# Exploring a minibinder for a murein L,D-transpeptidase

The target is a murein L,D-transpeptidase catalytic domain-containing protein from Novosphingobium.

Target sequence: MPRLHFANLEAGTVRSFLVTHGKGSDPDHDGFLHWFSNEPGSLATSRGAYISYEWYVGKYGVSIRLGGLDPDNSNALNRAIVMHSAPYAAPEMLEKFGKLGRSDGCLAMAPGDDFNAALTQLSGGRVIFADKLGIY

Starting binder: QKHYLPPMVLDTKNQNASPEETLRKVEALIKKIESEPDSEDKEDILAMLRKIRDYYRRLVAAQ

Backbone model:
């Protein structure tokens, strides 16, 4: 399942949500992330630590910019990588197609309660980690 | 299938938290999750928390 986990360090809890990945990370669209890229124009999700910025309203509606904290995602701001909502990230996509849609590298969440909850917790300087399973 | 870990957001409202304090909280969360019943997401959550722990251990060691 394409998950995004929120670890609330103050409460000692974890909430989990559906999230999409970039087309460049899943070019055959099997619903799984296969590789990362930092290259502009790759349409891929990047690995590494991110810092979230304050929310704003952009072409995808309410969005949160993500800044890269590692060499492997250093282009995140230049690539306009954001967290936003989109219908192709909704659970109906799993029901109808067995997989979510894909972004151009952004982290997209289901509209509504899931995105609103994430927005409340992410705005104003949160750290996000994306990485491989195990060492490789 | 599970070639990549799901991303994880660290929600800390304390803007003054040191890396040492963040590491302590991450370690506490790992212990709490380890004691919970098995679930579909438990192993992925622990795997990512352990990577985050190692990241903060390196950060603390570099100070």

Every structure, gain, loss and unchanged result here is computed rather than measured.

## Trial 1

Binder strand residue Met8 touches target His5 and Ala7, while helix 2's Lys51 forms a salt bridge with target Asp131. What do Met8 to Glu and Lys51 to Arg do?

Prediction: This is a poorer predicted binder than the parent, the best design so far, which only an improvement replaces. No reliable pose emerges. Arg keeps the charge, so burying Glu is a likelier, though unproven, cause.

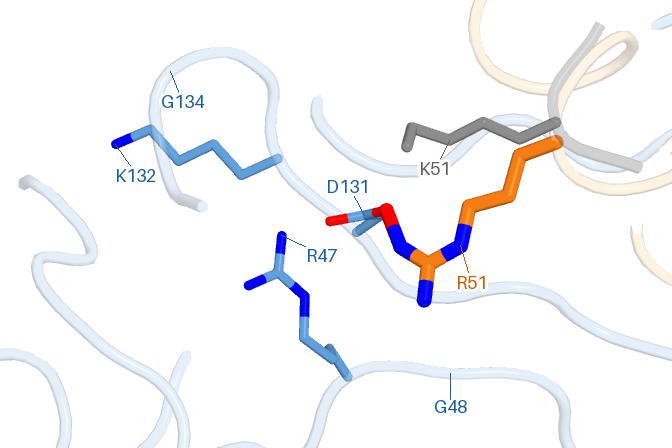
Lys51 to Arg near target Asp131 and Lys132, with the old side chain gray, the new orange and target residues blue. These views use one predicted model apiece and draw its polar contacts as dashes; only those that persist from model to model count as bonds in the text.

## Trial 2

Helix 2's Asp41 pairs with target Arg3 and touches target His5. How does Asp41 to Asn fare?

Prediction: Binding is about as likely, by the model. Asn instead hydrogen-bonds to target Ser16, perhaps offsetting the lost salt bridge.

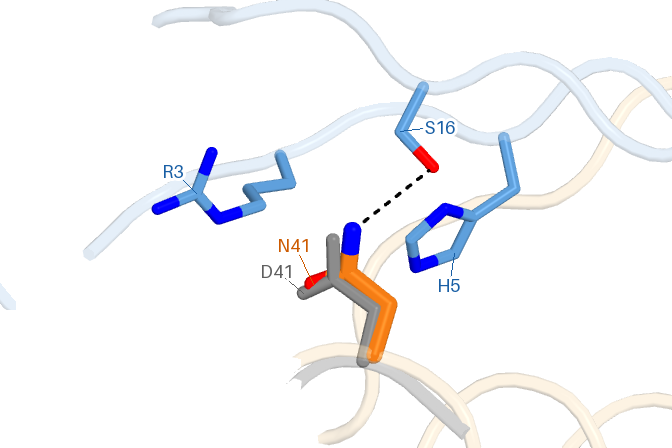
Asp41 to Asn near target Arg3, His5 and Ser16.

## Trial 3

Helix 2's Tyr55 rests against target Phe129. What follows from Tyr55 to Arg?

Prediction: This better predicted binder becomes the parent. Arg still touches target Phe129 and adds a salt bridge to target Asp70, probably explaining the gain.

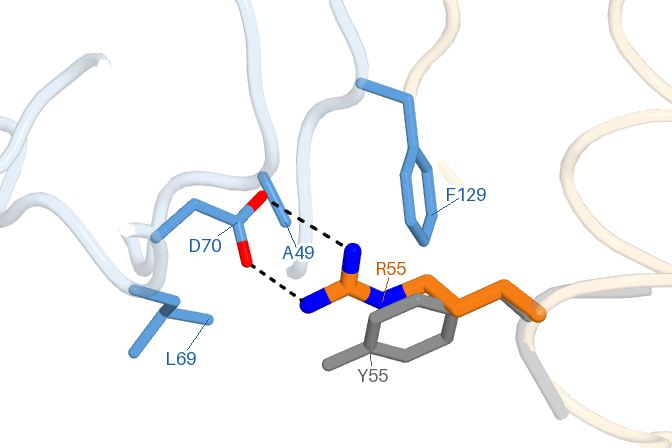
Tyr55 to Arg near target Asp70 and Phe129.

## Trial 4

In the binder's strand, Pro6 touches target Arg3 and His5, and Pro7 touches target Leu4 and Ala130. What about Pro6 to Val with Pro7 to Tyr?

Prediction: The design is far more likely to bind, by the model, and is carried forward. Tyr7 also reaches target Val19, Leu107 and Ile128. Val6, having the backbone NH that proline lacks, takes over binder Leu5's hydrogen bond to target Asp131, and the strand's beginning realigns. Either pairing or packing could explain the gain.

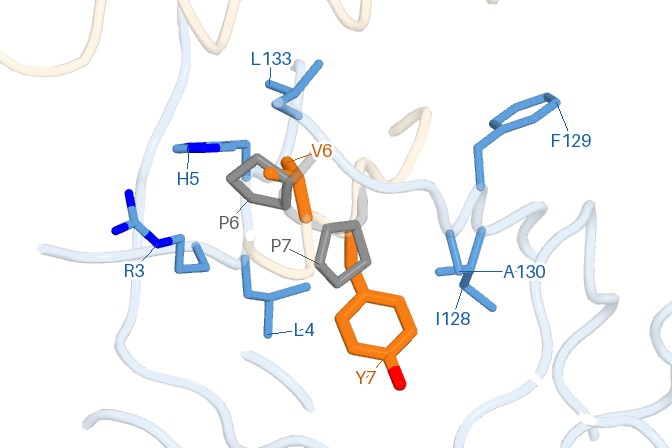
Pro6 to Val and Pro7 to Tyr near target Leu4, Ile128 and Leu133.

## Trial 5

Binder Val6 touches target Arg3 and Leu133, while binder Tyr7 occupies the hydrophobic pocket around target Leu107. How do Val6 to Ile and Tyr7 to Phe compare?

Prediction: They give a poorer predicted binder. Phe keeps the pocket contacts, but Ile loses target Arg3, and binder Tyr4 leaves target Leu133 and Ile135. Ile's bulk or the missing hydroxyl may shift the strand.

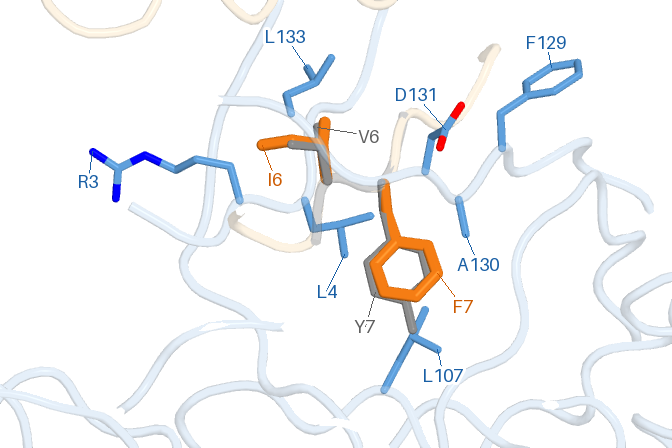
Val6 to Ile and Tyr7 to Phe near target Arg3, Leu107 and Leu133.

## Trial 6

The binder's strand residue Leu5 touches target His21, Leu33, Phe36 and Thr45; its loop residue Glu40 grazes target Met1; helix 2's Ile52 meets target Phe129. What do Leu5 to Tyr, Glu40 to Asp and Ile52 to Val do?

Prediction: By the model, binding is far less likely. Asp40 and Val52 keep their partners, but Tyr5 retains only target Leu33, suggesting a poorly fitting ring.

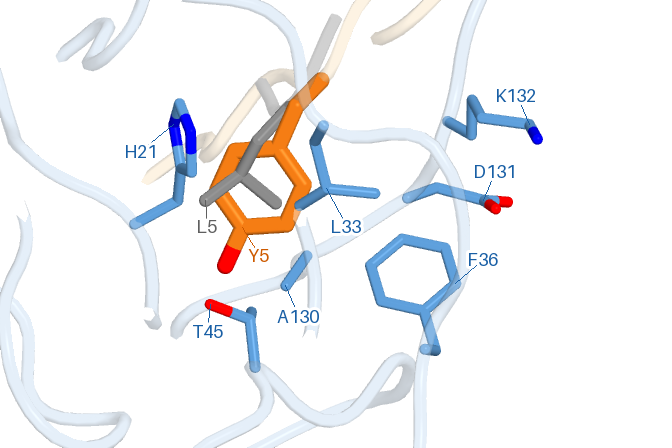
Leu5 to Tyr near target His21, Leu33, Phe36 and Thr45.

## Trial 7

Binder loop residue Gln15 touches target Arg126, helix 1's Leu29 meets target Gly12, and helix 2's Asp44 contacts target Arg3 and Leu133. What about Gln15 to Met, Leu29 to Asn and Asp44 to Ile?

Prediction: A far poorer predicted binder results. Met15 disengages, Asn29 meets target Leu9, and Ile44 trades a salt bridge for packing against target His5 and Val14. Backbone bonds to target Leu9 and Val127 disappear, suggesting that the binder has shifted.

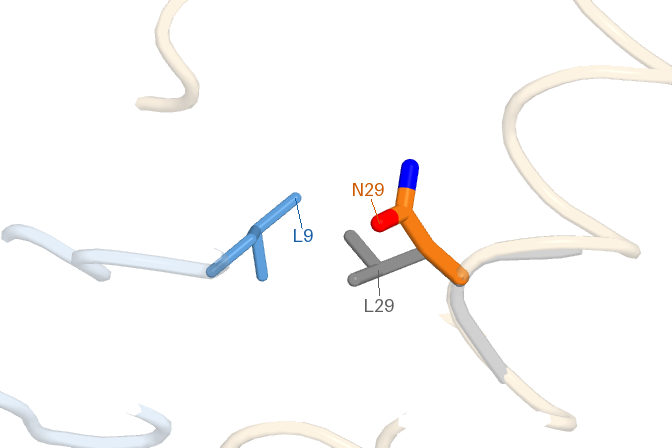
Leu29 to Asn near target Leu9, with the old binder overlaid on the new pose.

## Trial 8

Binder loop residue Thr12 hydrogen-bonds to target Glu10. What does Thr12 to Gln do?

Prediction: The design is a comparable predicted binder. Gln lies against target Leu9, perhaps compensating for the lost hydrogen bond.

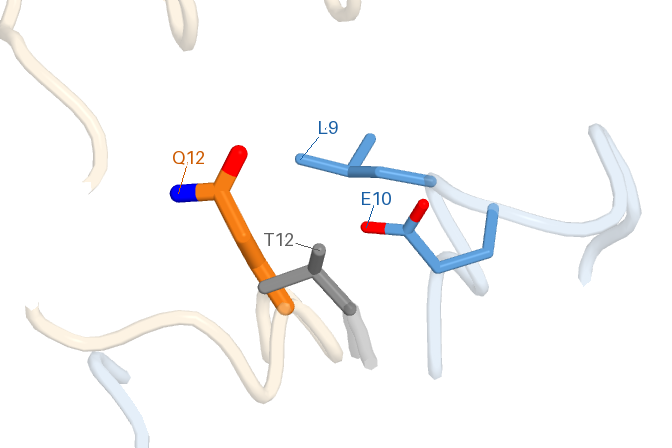
Thr12 to Gln near target Leu9 and Glu10.

## Trial 9

The binder's Tyr7 fills the pocket, its Gln15 touches target Arg126, and its Arg55 contacts target Asp70 and Phe129. How do Tyr7 to His, Gln15 to Lys and Arg55 to Lys fare?

Prediction: The model makes binding far less likely. Lys55 keeps its partners, Lys15 has no lasting contact, and His7 loses target Val19. Polarity in the pocket or repulsion from target Arg126 could contribute.

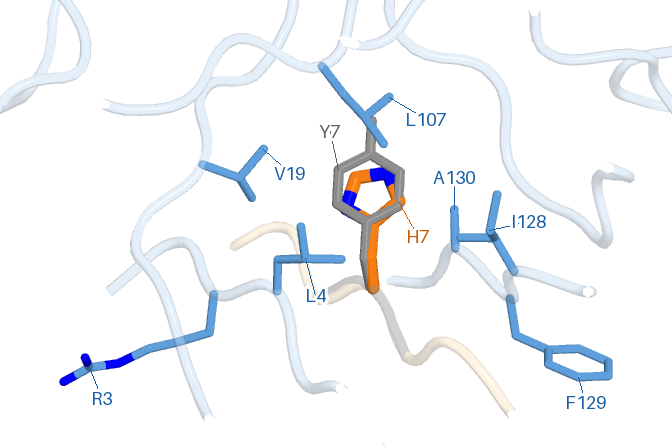
Tyr7 to His near target Leu4, Val19 and Leu107.

## Trial 10

The binder's Tyr7 sits in the pocket, its Glu40 grazes target Met1, and its Lys51 pairs with target Asp131. What about Tyr7 to Trp, Glu40 to Val and Lys51 to His?

Prediction: This is a far poorer predicted binder. Trp additionally reaches target Tyr50 and Leu66, Val40 stays peripheral, and His51 loses the salt bridge. That loss or pocket crowding may be responsible.

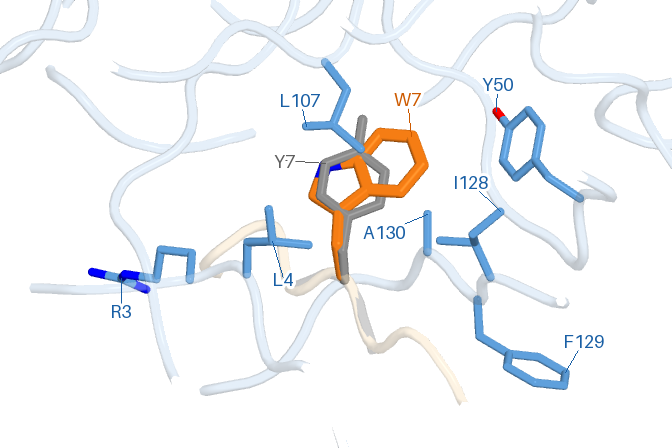
Tyr7 to Trp near target Tyr50, Leu107 and Ile128.

## Trial 11

Binder Tyr7 occupies the pocket, while Asp11, ending the same strand, touches target Gln121 and pairs with target Arg126. What follows from Tyr7 to Pro and Asp11 to Val?

Prediction: Binding is more likely, by the model, and both substitutions are kept. Pro7 touches target Leu4 and Val19, and Val11 meets target Phe6 and Asn8. Proline's rigidity or valine's packing may help; a large ring at position 7 appears unnecessary.

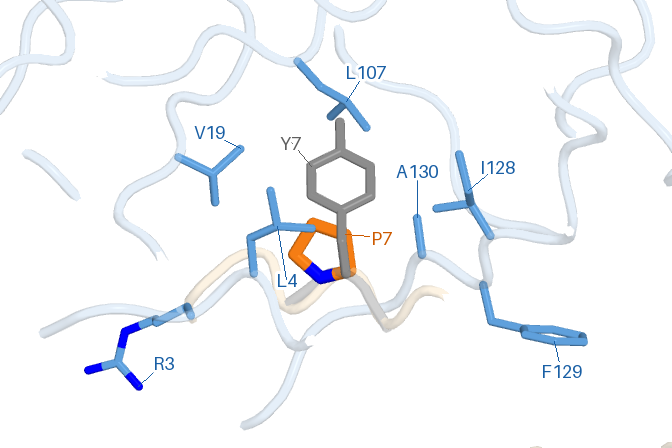
Tyr7 to Pro near target Leu4, Val19 and Leu107.

## Trial 12

Binder Asp44 and Arg55 form salt bridges with target Arg3 and Asp70, respectively. What do Asp44 to Ser and Arg55 to His do?

Prediction: The modelled likelihood of binding hardly changes. The bridges vanish, but His55 keeps target Phe129, Ser44 hydrogen-bonds to target His5, and binder Leu5 gains a backbone bond to target Arg3, possibly compensating.

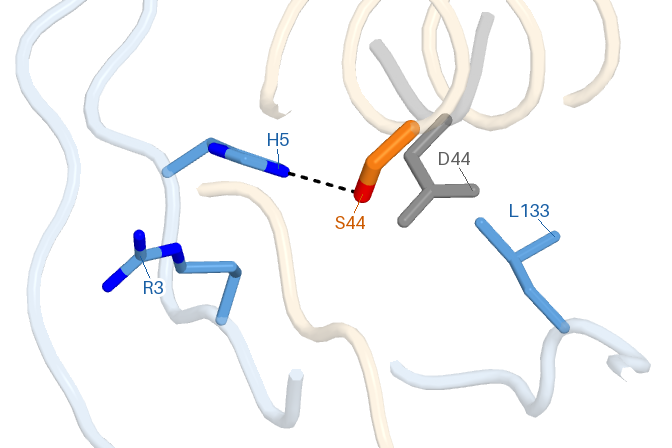
Asp44 to Ser near target Arg3, His5 and Leu133.

## Trial 13

Binder Gln15 hydrogen-bonds to target Gly124's backbone and touches target Arg126. How does Gln15 to Asp fare?

Prediction: It gives a similar predicted binder. A salt bridge to target Arg126 replaces the hydrogen bond, apparently an even exchange.

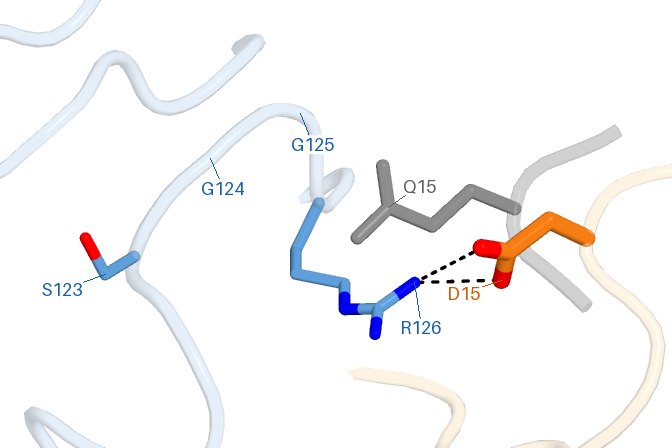
Gln15 to Asp near target Gly124 and Arg126.

## Trial 14

Binder Val11 touches target Phe6 and Asn8, binder Thr12 contacts target Leu9 and Arg126, and helix 1's Pro19 has no regular target partner. What about Val11 to Asp, Thr12 to Gln and Pro19 to Phe?

Prediction: The result is a better predicted binder and the new parent. Asp11 touches target Leu122, Gln12 keeps the same partners, and Phe19 remains unengaged. Binder Leu5, Pro7 and Val9 gain hydrophobic contacts, suggesting a better seated strand, though no single substitution can be credited.

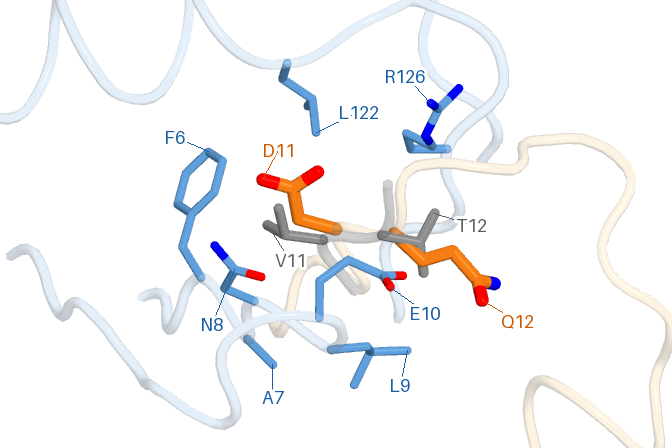
Val11 to Asp and Thr12 to Gln near target Leu9, Leu122 and Arg126.

## Trial 15

Binder Leu5 touches target Val19, His21, Leu33 and Thr45, and binder Met8 meets target His5 and Ala7. What follows from Leu5 to Ser and Met8 to Phe?

Prediction: The design is far less likely to bind, by the model. Phe8 preserves its contacts, but Ser5 only skims the surface, and binder Lys2 and His3 lose backbone bonds. Leucine's fit probably anchors this end.

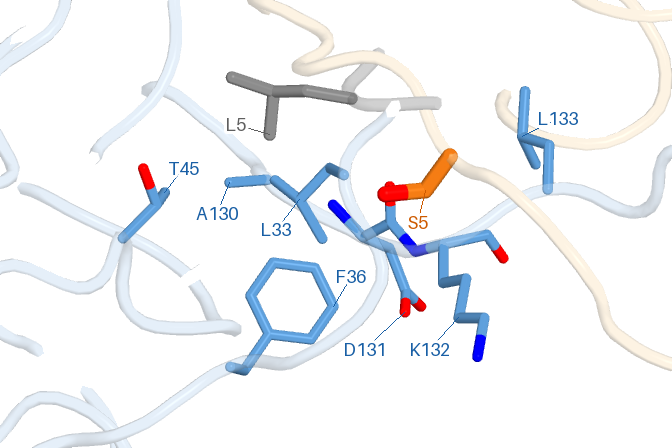
Leu5 to Ser near target Leu33, Phe36 and Thr45.

## Trial 16

Binder strand residue Val9 touches target Leu4, Phe6, Leu122 and Ile128; helix 1's Ile33 grazes target Val14; helix 2's Met48 covers target Phe129, Asp131 and Leu133. How do Val9 to Ile, Ile33 to Leu and Met48 to His fare?

Prediction: They make a poorer predicted binder. Ile9 adds target Met83, Leu33 stays marginal, and His48 retains only target Phe129. Crowding at position 9 or reduced packing at 48 may explain it.

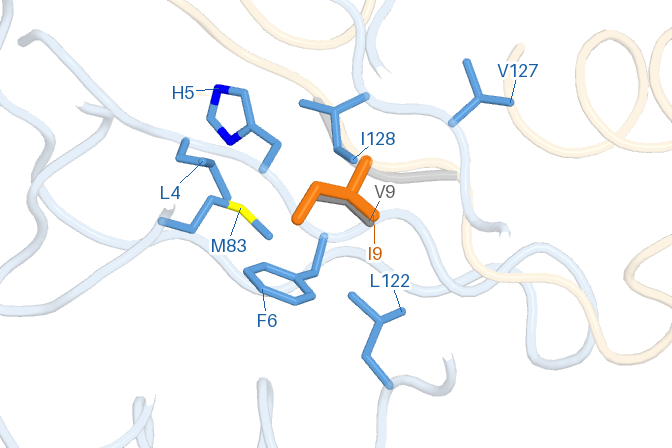
Val9 to Ile near target Phe6, Met83 and Leu122.

## Trial 17

Binder Leu10 (strand) and Lys25 (helix 1) touch target Leu9, with Lys25 also pairing with target Glu10; binder Asp44 meets target Leu133. What about Leu10 to Ala, Lys25 to Met and Asp44 to Phe?

Prediction: Binding becomes far less likely, by the model. Without a dependable pose, contacts cannot explain why, although the substitutions remove hydrophobic bulk at 10 and a pairing charge at 25.

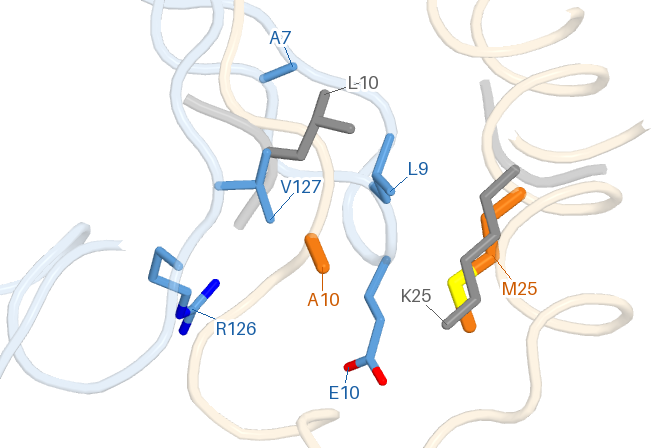
Leu10 to Ala and Lys25 to Met near target Leu9 and Glu10.

## Trial 18

Binder strand residue Lys2 touches target Phe32 and Ile135, binder Leu5 nestles by target Leu33, and binder Met48 spans target Phe129, Asp131 and Leu133. What do Lys2 to Arg, Leu5 to Phe and Met48 to Phe do?

Prediction: They yield a far poorer predicted binder. Arg2 shifts from target Ile135 to Tyr136, Phe5 reaches target Phe36, Leu107 and Ala130, and Phe48 loses target Leu133. The larger rings may distort the fit.

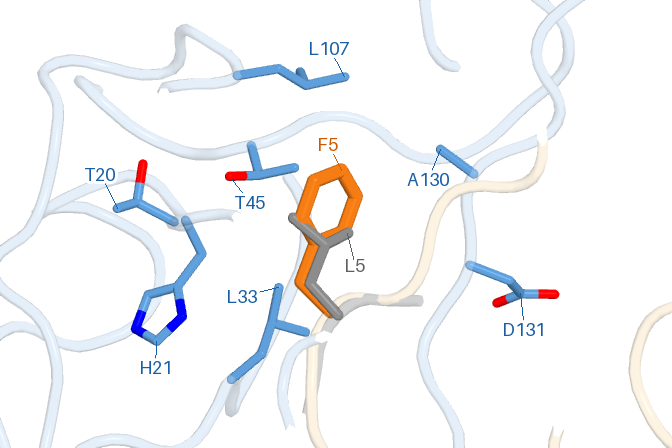
Leu5 to Phe near target His21, Leu33 and Leu107.

## Trial 19

Binder Lys2 touches target Phe32 and Ile135, bonding to the latter's backbone. How does Lys2 to Glu fare?

Prediction: By the model, binding is about equally likely. Glu keeps the backbone bond and the contact with target Phe32, suggesting that charge matters little here.

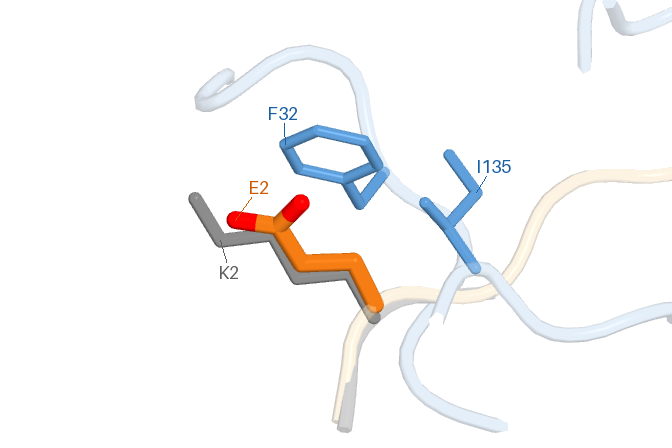
Lys2 to Glu near target Phe32 and Ile135.

## What this target wants

The best design, from trial 14, is a far better predicted binder than the start. It carries Pro6 to Val, Thr12 to Gln, Pro19 to Phe and Tyr55 to Arg.

Final binder: QKHYLVPMVLDQKNQNASFEETLRKVEALIKKIESEPDSEDKEDILAMLRKIRDRYRRLVAAQ

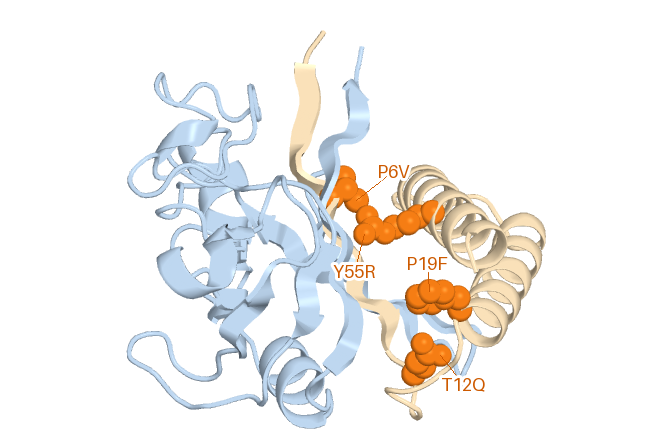
The final complex, with the target pale blue, the binder pale orange and side chains differing from the start as orange spheres.

The predictions favor a binder strand, residues 2 to 11, that pairs with target backbone along both edges. Its preferred side chains are nonpolar and moderately sized: Leu5, Val6, Pro7, Met8, Val9 and Leu10, with Tyr also accommodated at 7.

On the binder's helices, they favor hydrophobic Met48 and Ile52 over target Phe129, and positive residues at 25, 51 and 55 facing target Glu10, Asp131 and Asp70. Only Arg55's benefit is shown in isolation. Binder positions 2, 12, 15 and 41 tolerate the polar alternatives tried.

Judging from combined substitutions, the predictions disfavor Ser or aromatic rings at 5, His or Trp at 7, Glu at 8, and changes that disrupt the strand's backbone pairing.